# Fitting a Helix to an NTF2 Family Protein

A binding site that mixes oily and charged groups poses a problem of balance: a binder must cover the nonpolar surface without stranding polar groups that were content in water. The target here, a nuclear transport factor 2 family protein from Adhaeribacter, presented such a site, with aromatic side chains set among lysine, arginine and acidic residues. The binder was a 77-residue miniprotein.

Target sequence: MKSKILLTLFIFFGCVTHLMAQSLDDQSKILQKCIELPALQTHYPRTDNGTLKPLYVMQHAVSFPGNLNVTKNGKPVAFKSKEEVKTNGISAFFLFREFKVTQNSAQVDFAYYYNFQGTYEEFVPVTLELQKTGNTWSITQSKIQEK

Starting binder sequence: NDEAFDEIEDLMSNFSASSFEEMEEYFEEVERRFEEIAEAIENSGSFSEEDRERYESLRHRFEFRKLFLYAFYEDDQ

Here is the predicted structure of the unmutated complex.
Amino acid sequence: MKSKILLTLFIFFGCVTHLMAQSLDDQSKILQKCIELPALQTHYPRTDNGTLKPLYVMQHAVSFPGNLNVTKNGKPVAFKSKEEVKTNGISAFFLFREFKVTQNSAQVDFAYYYNFQGTYEEFVPVTLELQKTGNTWSITQSKIQEK
Amino acid sequence: NDEAFDEIEDLMSNFSASSFEEMEEYFEEVERRFEEIAEAIENSGSFSEEDRERYESLRHRFEFRKLFLYAFYEDDQ
Repeated sequence: MKSKILLTLFIFFGCVTHLMAQSLDDQSKILQKCIELPALQTHYPRTDNGTLKPLYVMQHAVSFPGNLNVTKNGKPVAFKSKEEVKTNGISAFFLFREFKVTQNSAQVDFAYYYNFQGTYEEFVPVTLELQKTGNTWSITQSKIQEK
Repeated sequence: NDEAFDEIEDLMSNFSASSFEEMEEYFEEVERRFEEIAEAIENSGSFSEEDRERYESLRHRFEFRKLFLYAFYEDDQ
């Protein structure tokens, strides 16, 4: 009885750990697809020399693990709380309303906000549907509202 | 039909509020305008698939505006 219980717990724990690792990798890959959308590139903040400034994801409504490995031009994308966005004067960020991931499909609903000034802001709403084939996620449908 | 959509776009473009209460009144007014269009779509054969798509796009944009503004101003209430 003890060894059967230990084996069952060990198998369950191993399965949960595997699912969590898969979920983190899938989340990173899907977020990477969002960040790489061509329609958003012109809105990303850059220095006068054209160097990309930090990109941010606001942790509100949808929360992400802080250790997701998502980058743009070799720079990590930072995940900030609502309070950090407010107190640090962050004027451009991603805000997700929905981020649903199954084993082989995903549905993502977000907006990229830029040039925030007080109660007025500019933003691009985006809805994506994605499918996973092997270890690769591909966008199967997109709706991007540039204006 | 285009007239009603243009009015909603004008309301969203001309947003100006000095308080959380004014922001909520603005959201209620825009919501009322969306409800009027939704009723017209339901009751009329004159609304095209293009009109329905425009409604959904404007609604989607408004929901993000609400989500953002509430996130920044909810500590007033």

Every structure and outcome below reflects a computed view of the interface rather than a laboratory measurement.

The starting binder engaged the target through its third helix, with F64, L67, F68 and F72 supplying much of the packing. Each design added two mutations to the best binder so far, called the incumbent, and they were carried forward only if the prediction improved.

## Design 1: F64Y and F72V

Of the incumbent and the F64Y/F72V variant, neither was predicted to be the better binder. At binder position 64, tyrosine kept phenylalanine's packing and added hydrogen bonds to target D109 and the nearby strand backbone. V72 lost the packing against target M58, V85 and K86, retaining only a backbone hydrogen bond to K86. The changes may have cancelled, or both may have mattered little.

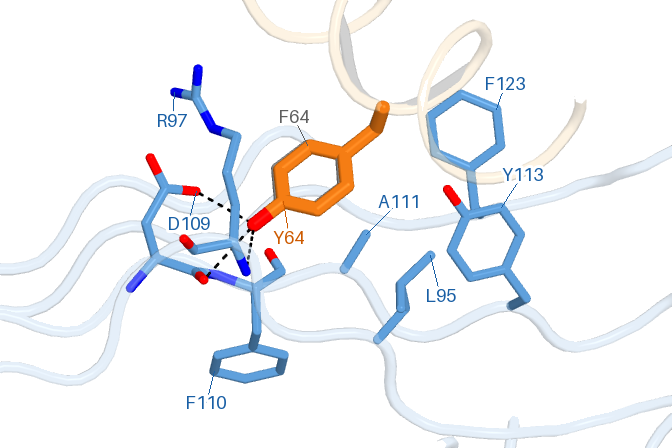
F64Y is shown near target R97, D109 and F110, with the old side chain gray, the new one orange and target residues blue. Here and below, any dashes link polar atoms that lie close in one sampled model; only those that persist from model to model count as bonds in the text.

## Design 2: R65Y and F68T

The affinity of the R65Y/F68T variant was estimated to be higher than the incumbent's. Binder R65 had only grazed the target, whereas Y65 lay against F116, the G118–Y120 loop and F123, hydrogen-bonding to the G118 backbone. T68 preserved contact with target F93, Y113 and F116 and added a hydrogen bond to Y113. Binder M12 and R61 also engaged target Y120. Both new side chains combined packing with a hydroxyl group, which plausibly suited this aromatic, partly polar surface. The variant became the incumbent.

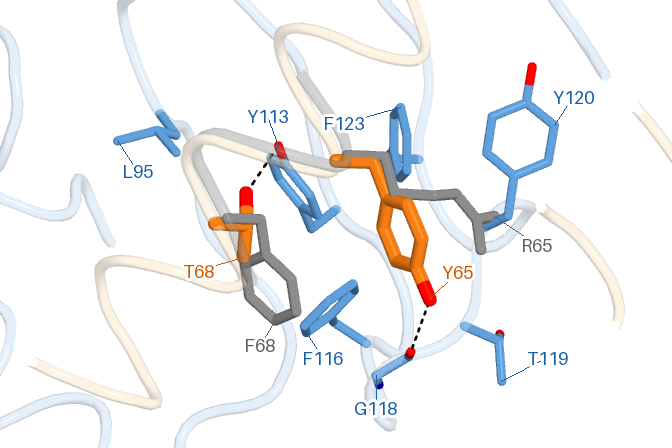
R65Y and F68T are shown with target Y113, F116, G118 and Y120.

## Design 3: M12E and L58F

Benchmarked against the incumbent, M12E/L58F ranked lower for predicted binding. In the binder's first helix, E12 still packed against target Y120 and gained a hydrogen bond to it, while position 58 remained marginal. Binder S13 lost its hydrogen bond to target E121, and Y65 its packing on G118. A carboxylate may have been a poorer neighbor for the Y120 ring than methionine.

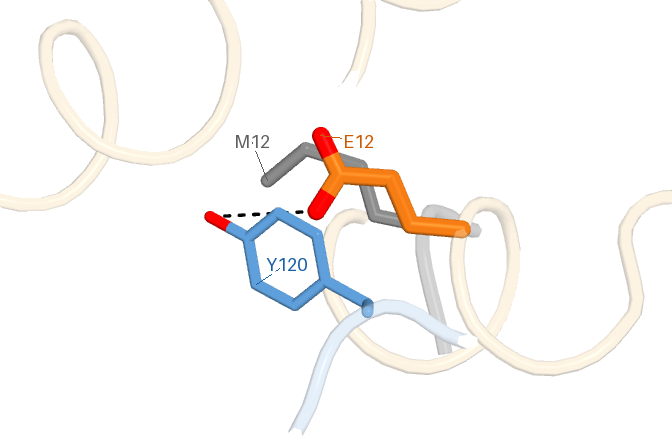
M12E is shown beside target Y120.

## Design 4: F64Y and L67I

With F64Y and L67I, modelled affinity was preserved. Y64 again hydrogen-bonded to target D109 and the strand backbone. Binder L67 had reached target H60, A61, L95 and R97, but the β-branched isoleucine reached only R97. As in design 1, extra hydrogen bonds accompanied by lost packing brought no net gain.

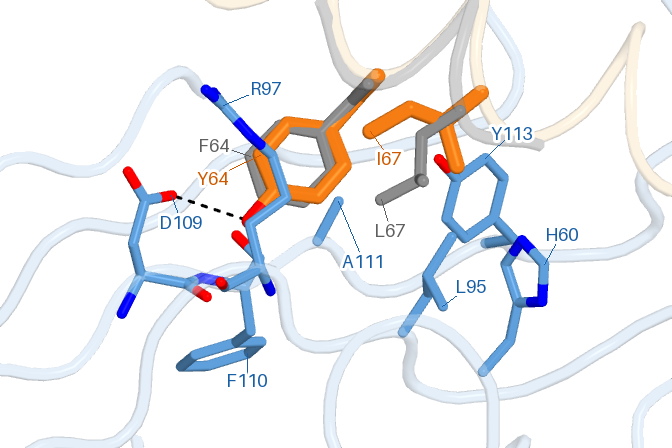
F64Y and L67I are shown with target H60, L95, R97 and D109.

## Design 5: A38E and H60T

In a word, the prediction for A38E/H60T was neutral. Position 38, in the binder's second helix, made no lasting target contact in either form. Binder H60 had hydrogen-bonded to target D109 and Q145; threonine instead packed against P125 and Q145. Binder S57 acquired a hydrogen bond to Q145, perhaps compensating.

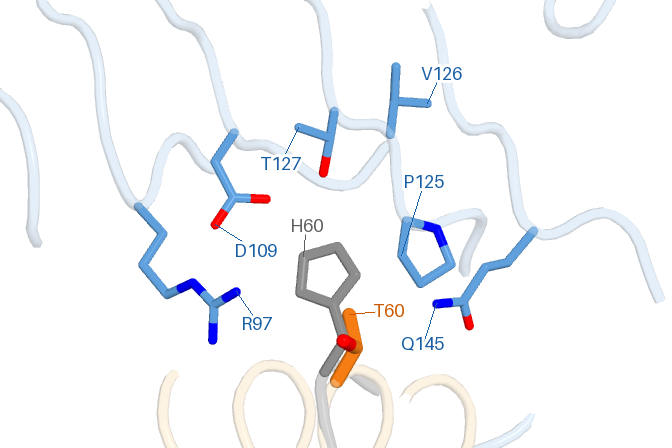
H60T is shown with target D109, P125 and Q145.

## Design 6: M12L and F72Q

Between M12L/F72Q and the incumbent, the prediction favored neither. Leucine took over methionine's nonpolar contact with target Y120. Q72 gave up packing against target K86 and F93 but kept F116 and the backbone hydrogen bond to K86, which needs no particular side chain.

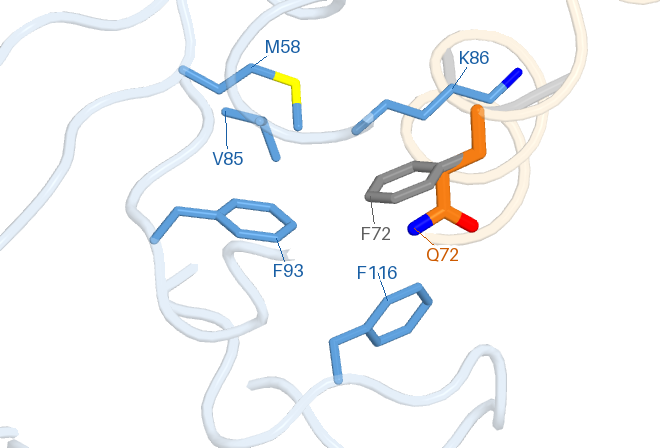
F72Q is shown with target K86, F93 and F116.

## Design 7: R52V and H60T

The estimated affinity of R52V/H60T was close to the incumbent's. Binder position 52 stayed clear of the target. T60 this time only brushed target R97, P125 and Q145, while binder S57 again bonded to Q145. The histidine's hydrogen bonds therefore appeared dispensable.

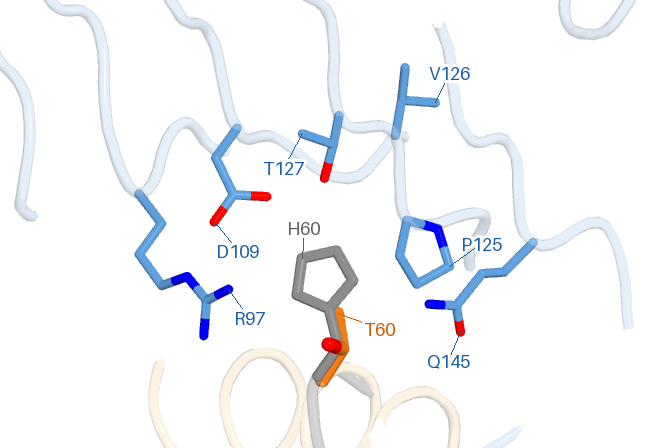
H60T is shown near target R97, P125 and Q145.

## Design 8: T68K and E74Q

T68K/E74Q ranked below the incumbent for predicted binding. Lysine lost threonine's hydrogen bond to target Y113 and its packing against F93 and F116, and binder Y65 lost its hold on target F116 and G118. Position 74 gave up only a faint contact with target K82. The likelier cause was a long, charged side chain among aromatic rings.

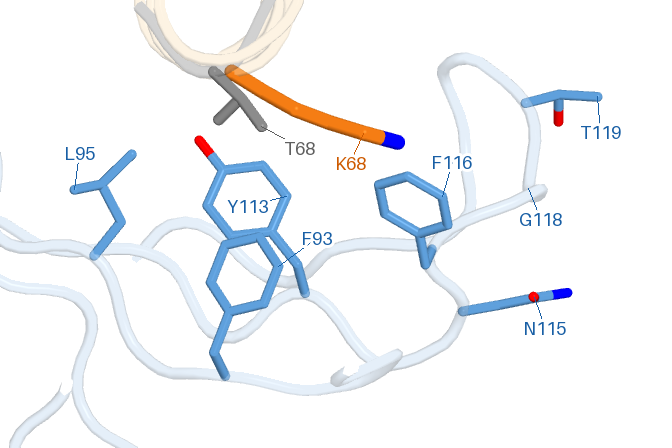
T68K is shown with target F93, Y113 and F116.

## Design 9: L58F and E74Q

When L58F and E74Q were combined, computed affinity held steady. F58 made no lasting contact, and Q74 hydrogen-bonded to target K82. Their tolerance here suggested that M12E and T68K had caused the losses in designs 3 and 8.

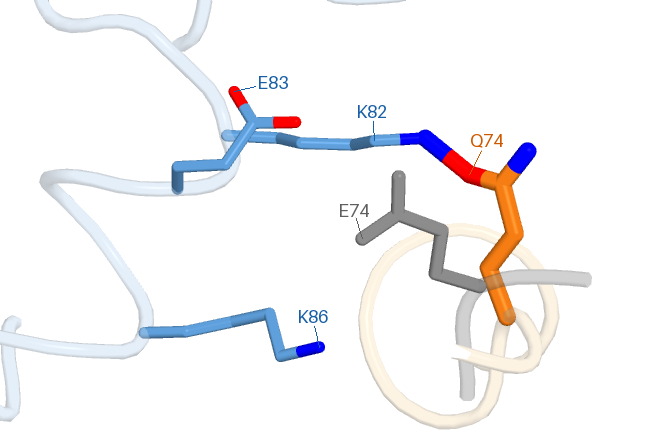
E74Q is shown with target K82, E83 and K86.

## Design 10: L67N and T68I

The prediction for L67N/T68I was, in short, far worse. The variant could not be placed reliably on the target, so its contacts were unknown. Asparagine put a polar amide where leucine had packed against target A61 and L95, and isoleucine removed the hydroxyl that had bonded to Y113. Either could have been responsible.

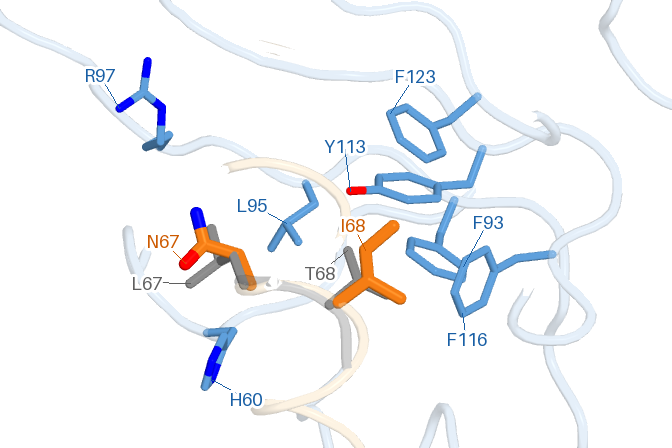
L67N and T68I are shown with target L95, R97 and Y113, the variant laid onto the earlier design's pose.

## Design 11: S57D and E74Q

Neither S57D/E74Q nor the incumbent emerged as the better predicted binder. Binder S57 had only skirted target K143 and Q145; aspartate formed a salt bridge with K143 and contacted Q145. Q74 again bonded to target K82. Charge pairs often yield little because both partners must shed water, which may have applied here.

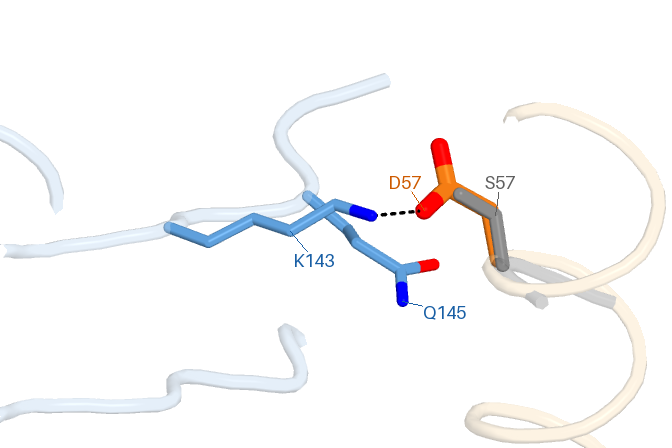
S57D is shown with target K143 and Q145.

## Design 12: L69T and A71Y

Affinity was estimated to be lower for L69T/A71Y than for the incumbent. T69 traded faint contacts with target F116 and G118 for a hydrogen bond to E121. Where A71 had fitted against target H60 and K82, tyrosine packed against K82 and K86 and bonded to the backbone of K82 and E83. Binder Y65 lost its contacts with F116 and G118, so the new interactions may have come at the expense of the loop.

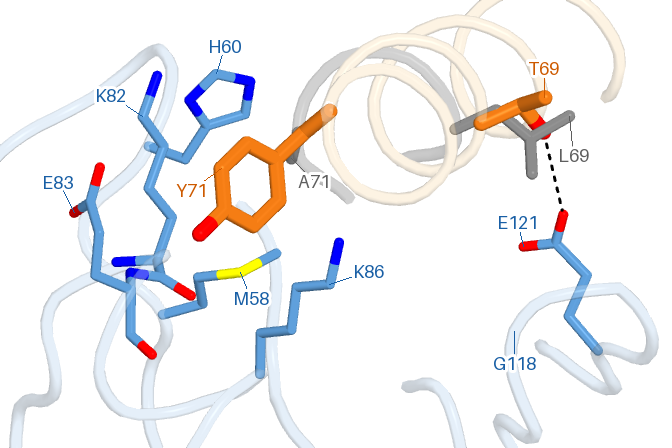
L69T and A71Y are shown with target K82, E83, K86 and E121.

## Design 13: S13E and Y65R

Set against the incumbent, S13E/Y65R ranked lower for modelled binding. E13 exchanged a hydrogen bond to target E121 for a salt bridge with K147. R65 paired with target E121 and bonded to the T119 backbone, but tyrosine's broad packing vanished, as did the contacts of binder M12 and R61 with Y120. Salt bridges apparently could not replace the ring, although S13E may have contributed.

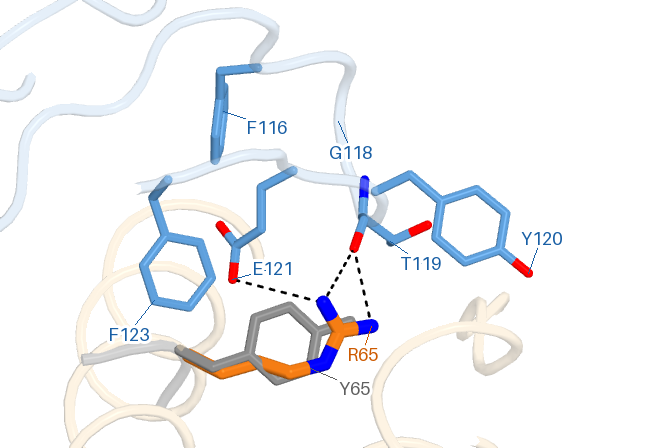
Y65R is shown with target F116, G118, Y120 and E121.

## Design 14: F15N and F64L

With F15N and F64L, predicted affinity climbed. N15, in a binder loop, only brushed target G118, where phenylalanine had made no lasting contact. L64 kept the packing against target R97, F110, A111 and P125 but relinquished D109, Y113 and F123. Binder T68 now reached target L95, and S57 bonded to K143. The smaller leucine may have let the helix seat better, although the mutations were not tested separately. This variant became the incumbent.

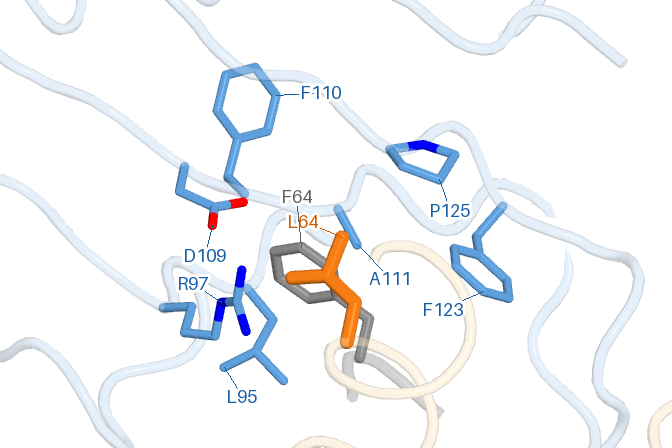
F64L is shown with target R97, F110, A111 and P125.

## Design 15: S57Q and F72W

The computed verdict on S57Q/F72W was neutral. Q57 lost serine's hydrogen bond to target K143 but packed against Q145. W72 touched the same target residues as phenylalanine, including M58, V85 and F93, so the larger ring found no new partners.

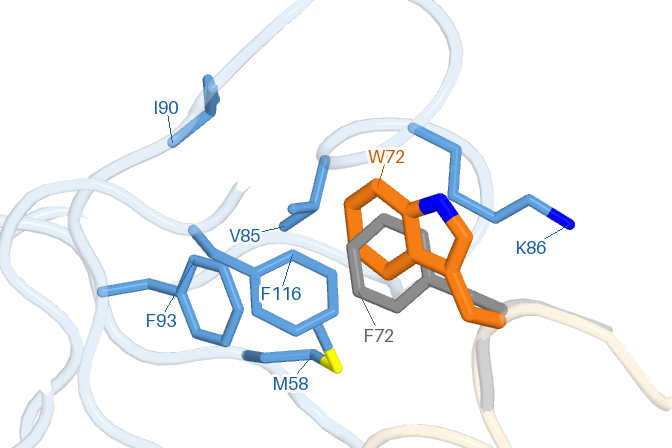
F72W is shown with target M58, V85, K86 and F93.

## Design 16: N15V and R61F

Of the incumbent and N15V/R61F, the incumbent was by far the better predicted binder. Position 15 lost only its faint contact with target G118. F61 preserved arginine's packing against target Y120, F123 and P125, but could not hydrogen-bond to Y120 or the F123 backbone. Those bonds probably mattered, although valine might also have disturbed the binder's loop.

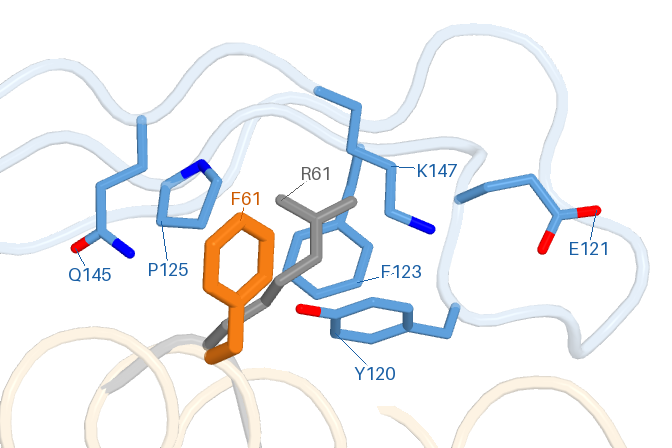
R61F is shown with target Y120, F123 and P125.

## Design 17: R61L and F72E

The affinity of R61L/F72E was estimated to be far below the incumbent's, and no dependable binding arrangement emerged. Leucine again removed the hydrogen-bonding group at binder position 61, while glutamate brought a charge to the patch around target M58 and F93. The result fitted a need for arginine, but glutamate could have shared the blame.

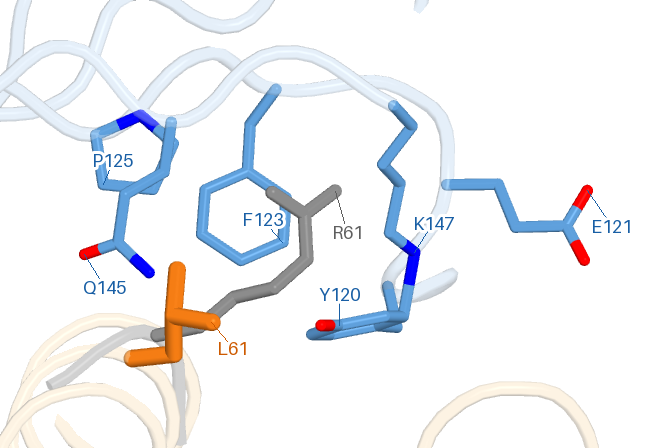
R61L is shown with target Y120, F123 and P125.

## Design 18: A17V and L58R

Benchmarked against the incumbent, A17V/L58R ranked higher for predicted binding. Binder loop position 17 remained out of contact, and R58, like leucine, only grazed target Y120. The contacts did not explain the gain. The variant became the incumbent.

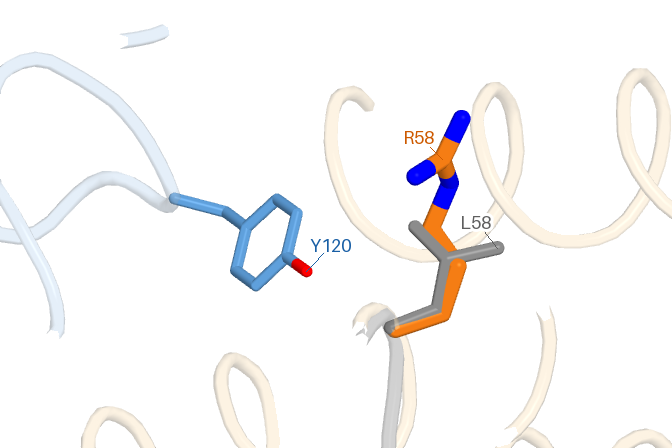
L58R is shown near target Y120.

## Design 19: L64Y and A71H

With L64Y and A71H, modelled affinity fell sharply. Y64 formed the familiar hydrogen bonds to target D109 and the strand backbone, and H71 packed against M58, K82, V85 and K86. However, binder L67 lost target H60 and A61, and T68 lost L95. The two larger side chains may have propped the helix away from these residues.

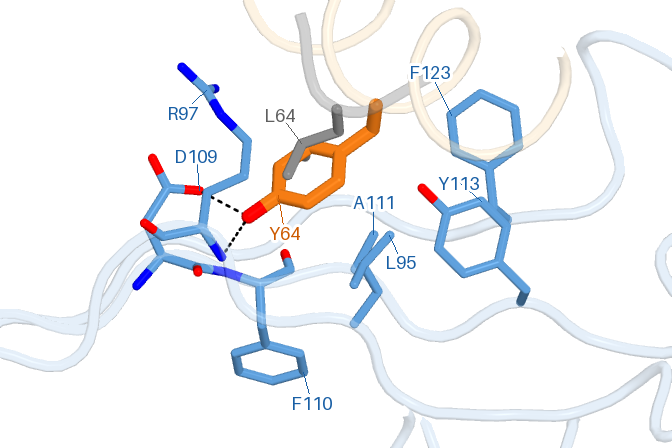
L64Y is shown with target L95, R97, D109 and F110.

## The final binder

Design 18 was the best overall, carrying F15N, A17V, L58R, F64L, R65Y and F68T. It was predicted to bind far better than the starting sequence, with a confidently modelled interface.

Final binder sequence: NDEAFDEIEDLMSNNSVSSFEEMEEYFEEVERRFEEIAEAIENSGSFSEEDRERYESRRHRFELYKLTLYAFYEDDQ

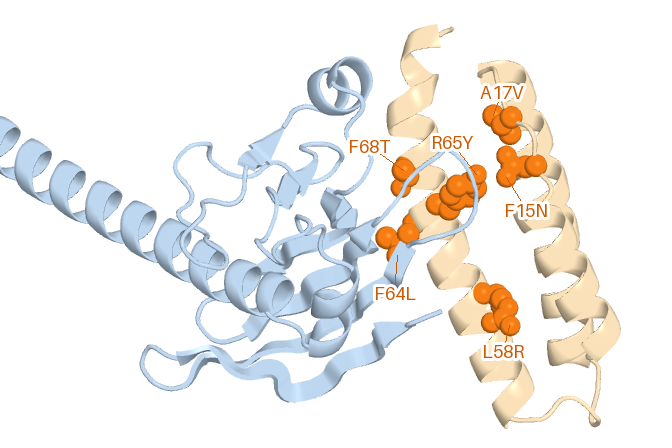
The final complex is shown with the target pale blue, the binder pale orange and the side chains that differ from the start as orange spheres.

## What the target wanted

The predictions favored an interface carried by binder positions 61, 64, 65, 67 and 68, though paired mutations left individual contributions uncertain. Arginine at 61 packed while hydrogen-bonding to the target's F123 backbone. Leucine at 64 covered the strands around F110 and A111, and tyrosine at 65 lay along the G118–Y120 loop. Leucine at 67, or possibly isoleucine, supplied nonpolar packing, while threonine at 68 fitted among the aromatic rings and bonded to Y113. A nonpolar residue at 12 and alanine at 71 supported this core. Positions 57, 60 and 74 tolerated the changes tried, and 72 accepted varied uncharged side chains.

The predictions disfavored designs with a nonpolar residue at 61, a ring at 71, asparagine at 67 paired with isoleucine at 68, or a charge at 12, 65, 68 or 72. Added hydrogen bonds and salt bridges did not improve predicted binding when packing along the helix was lost.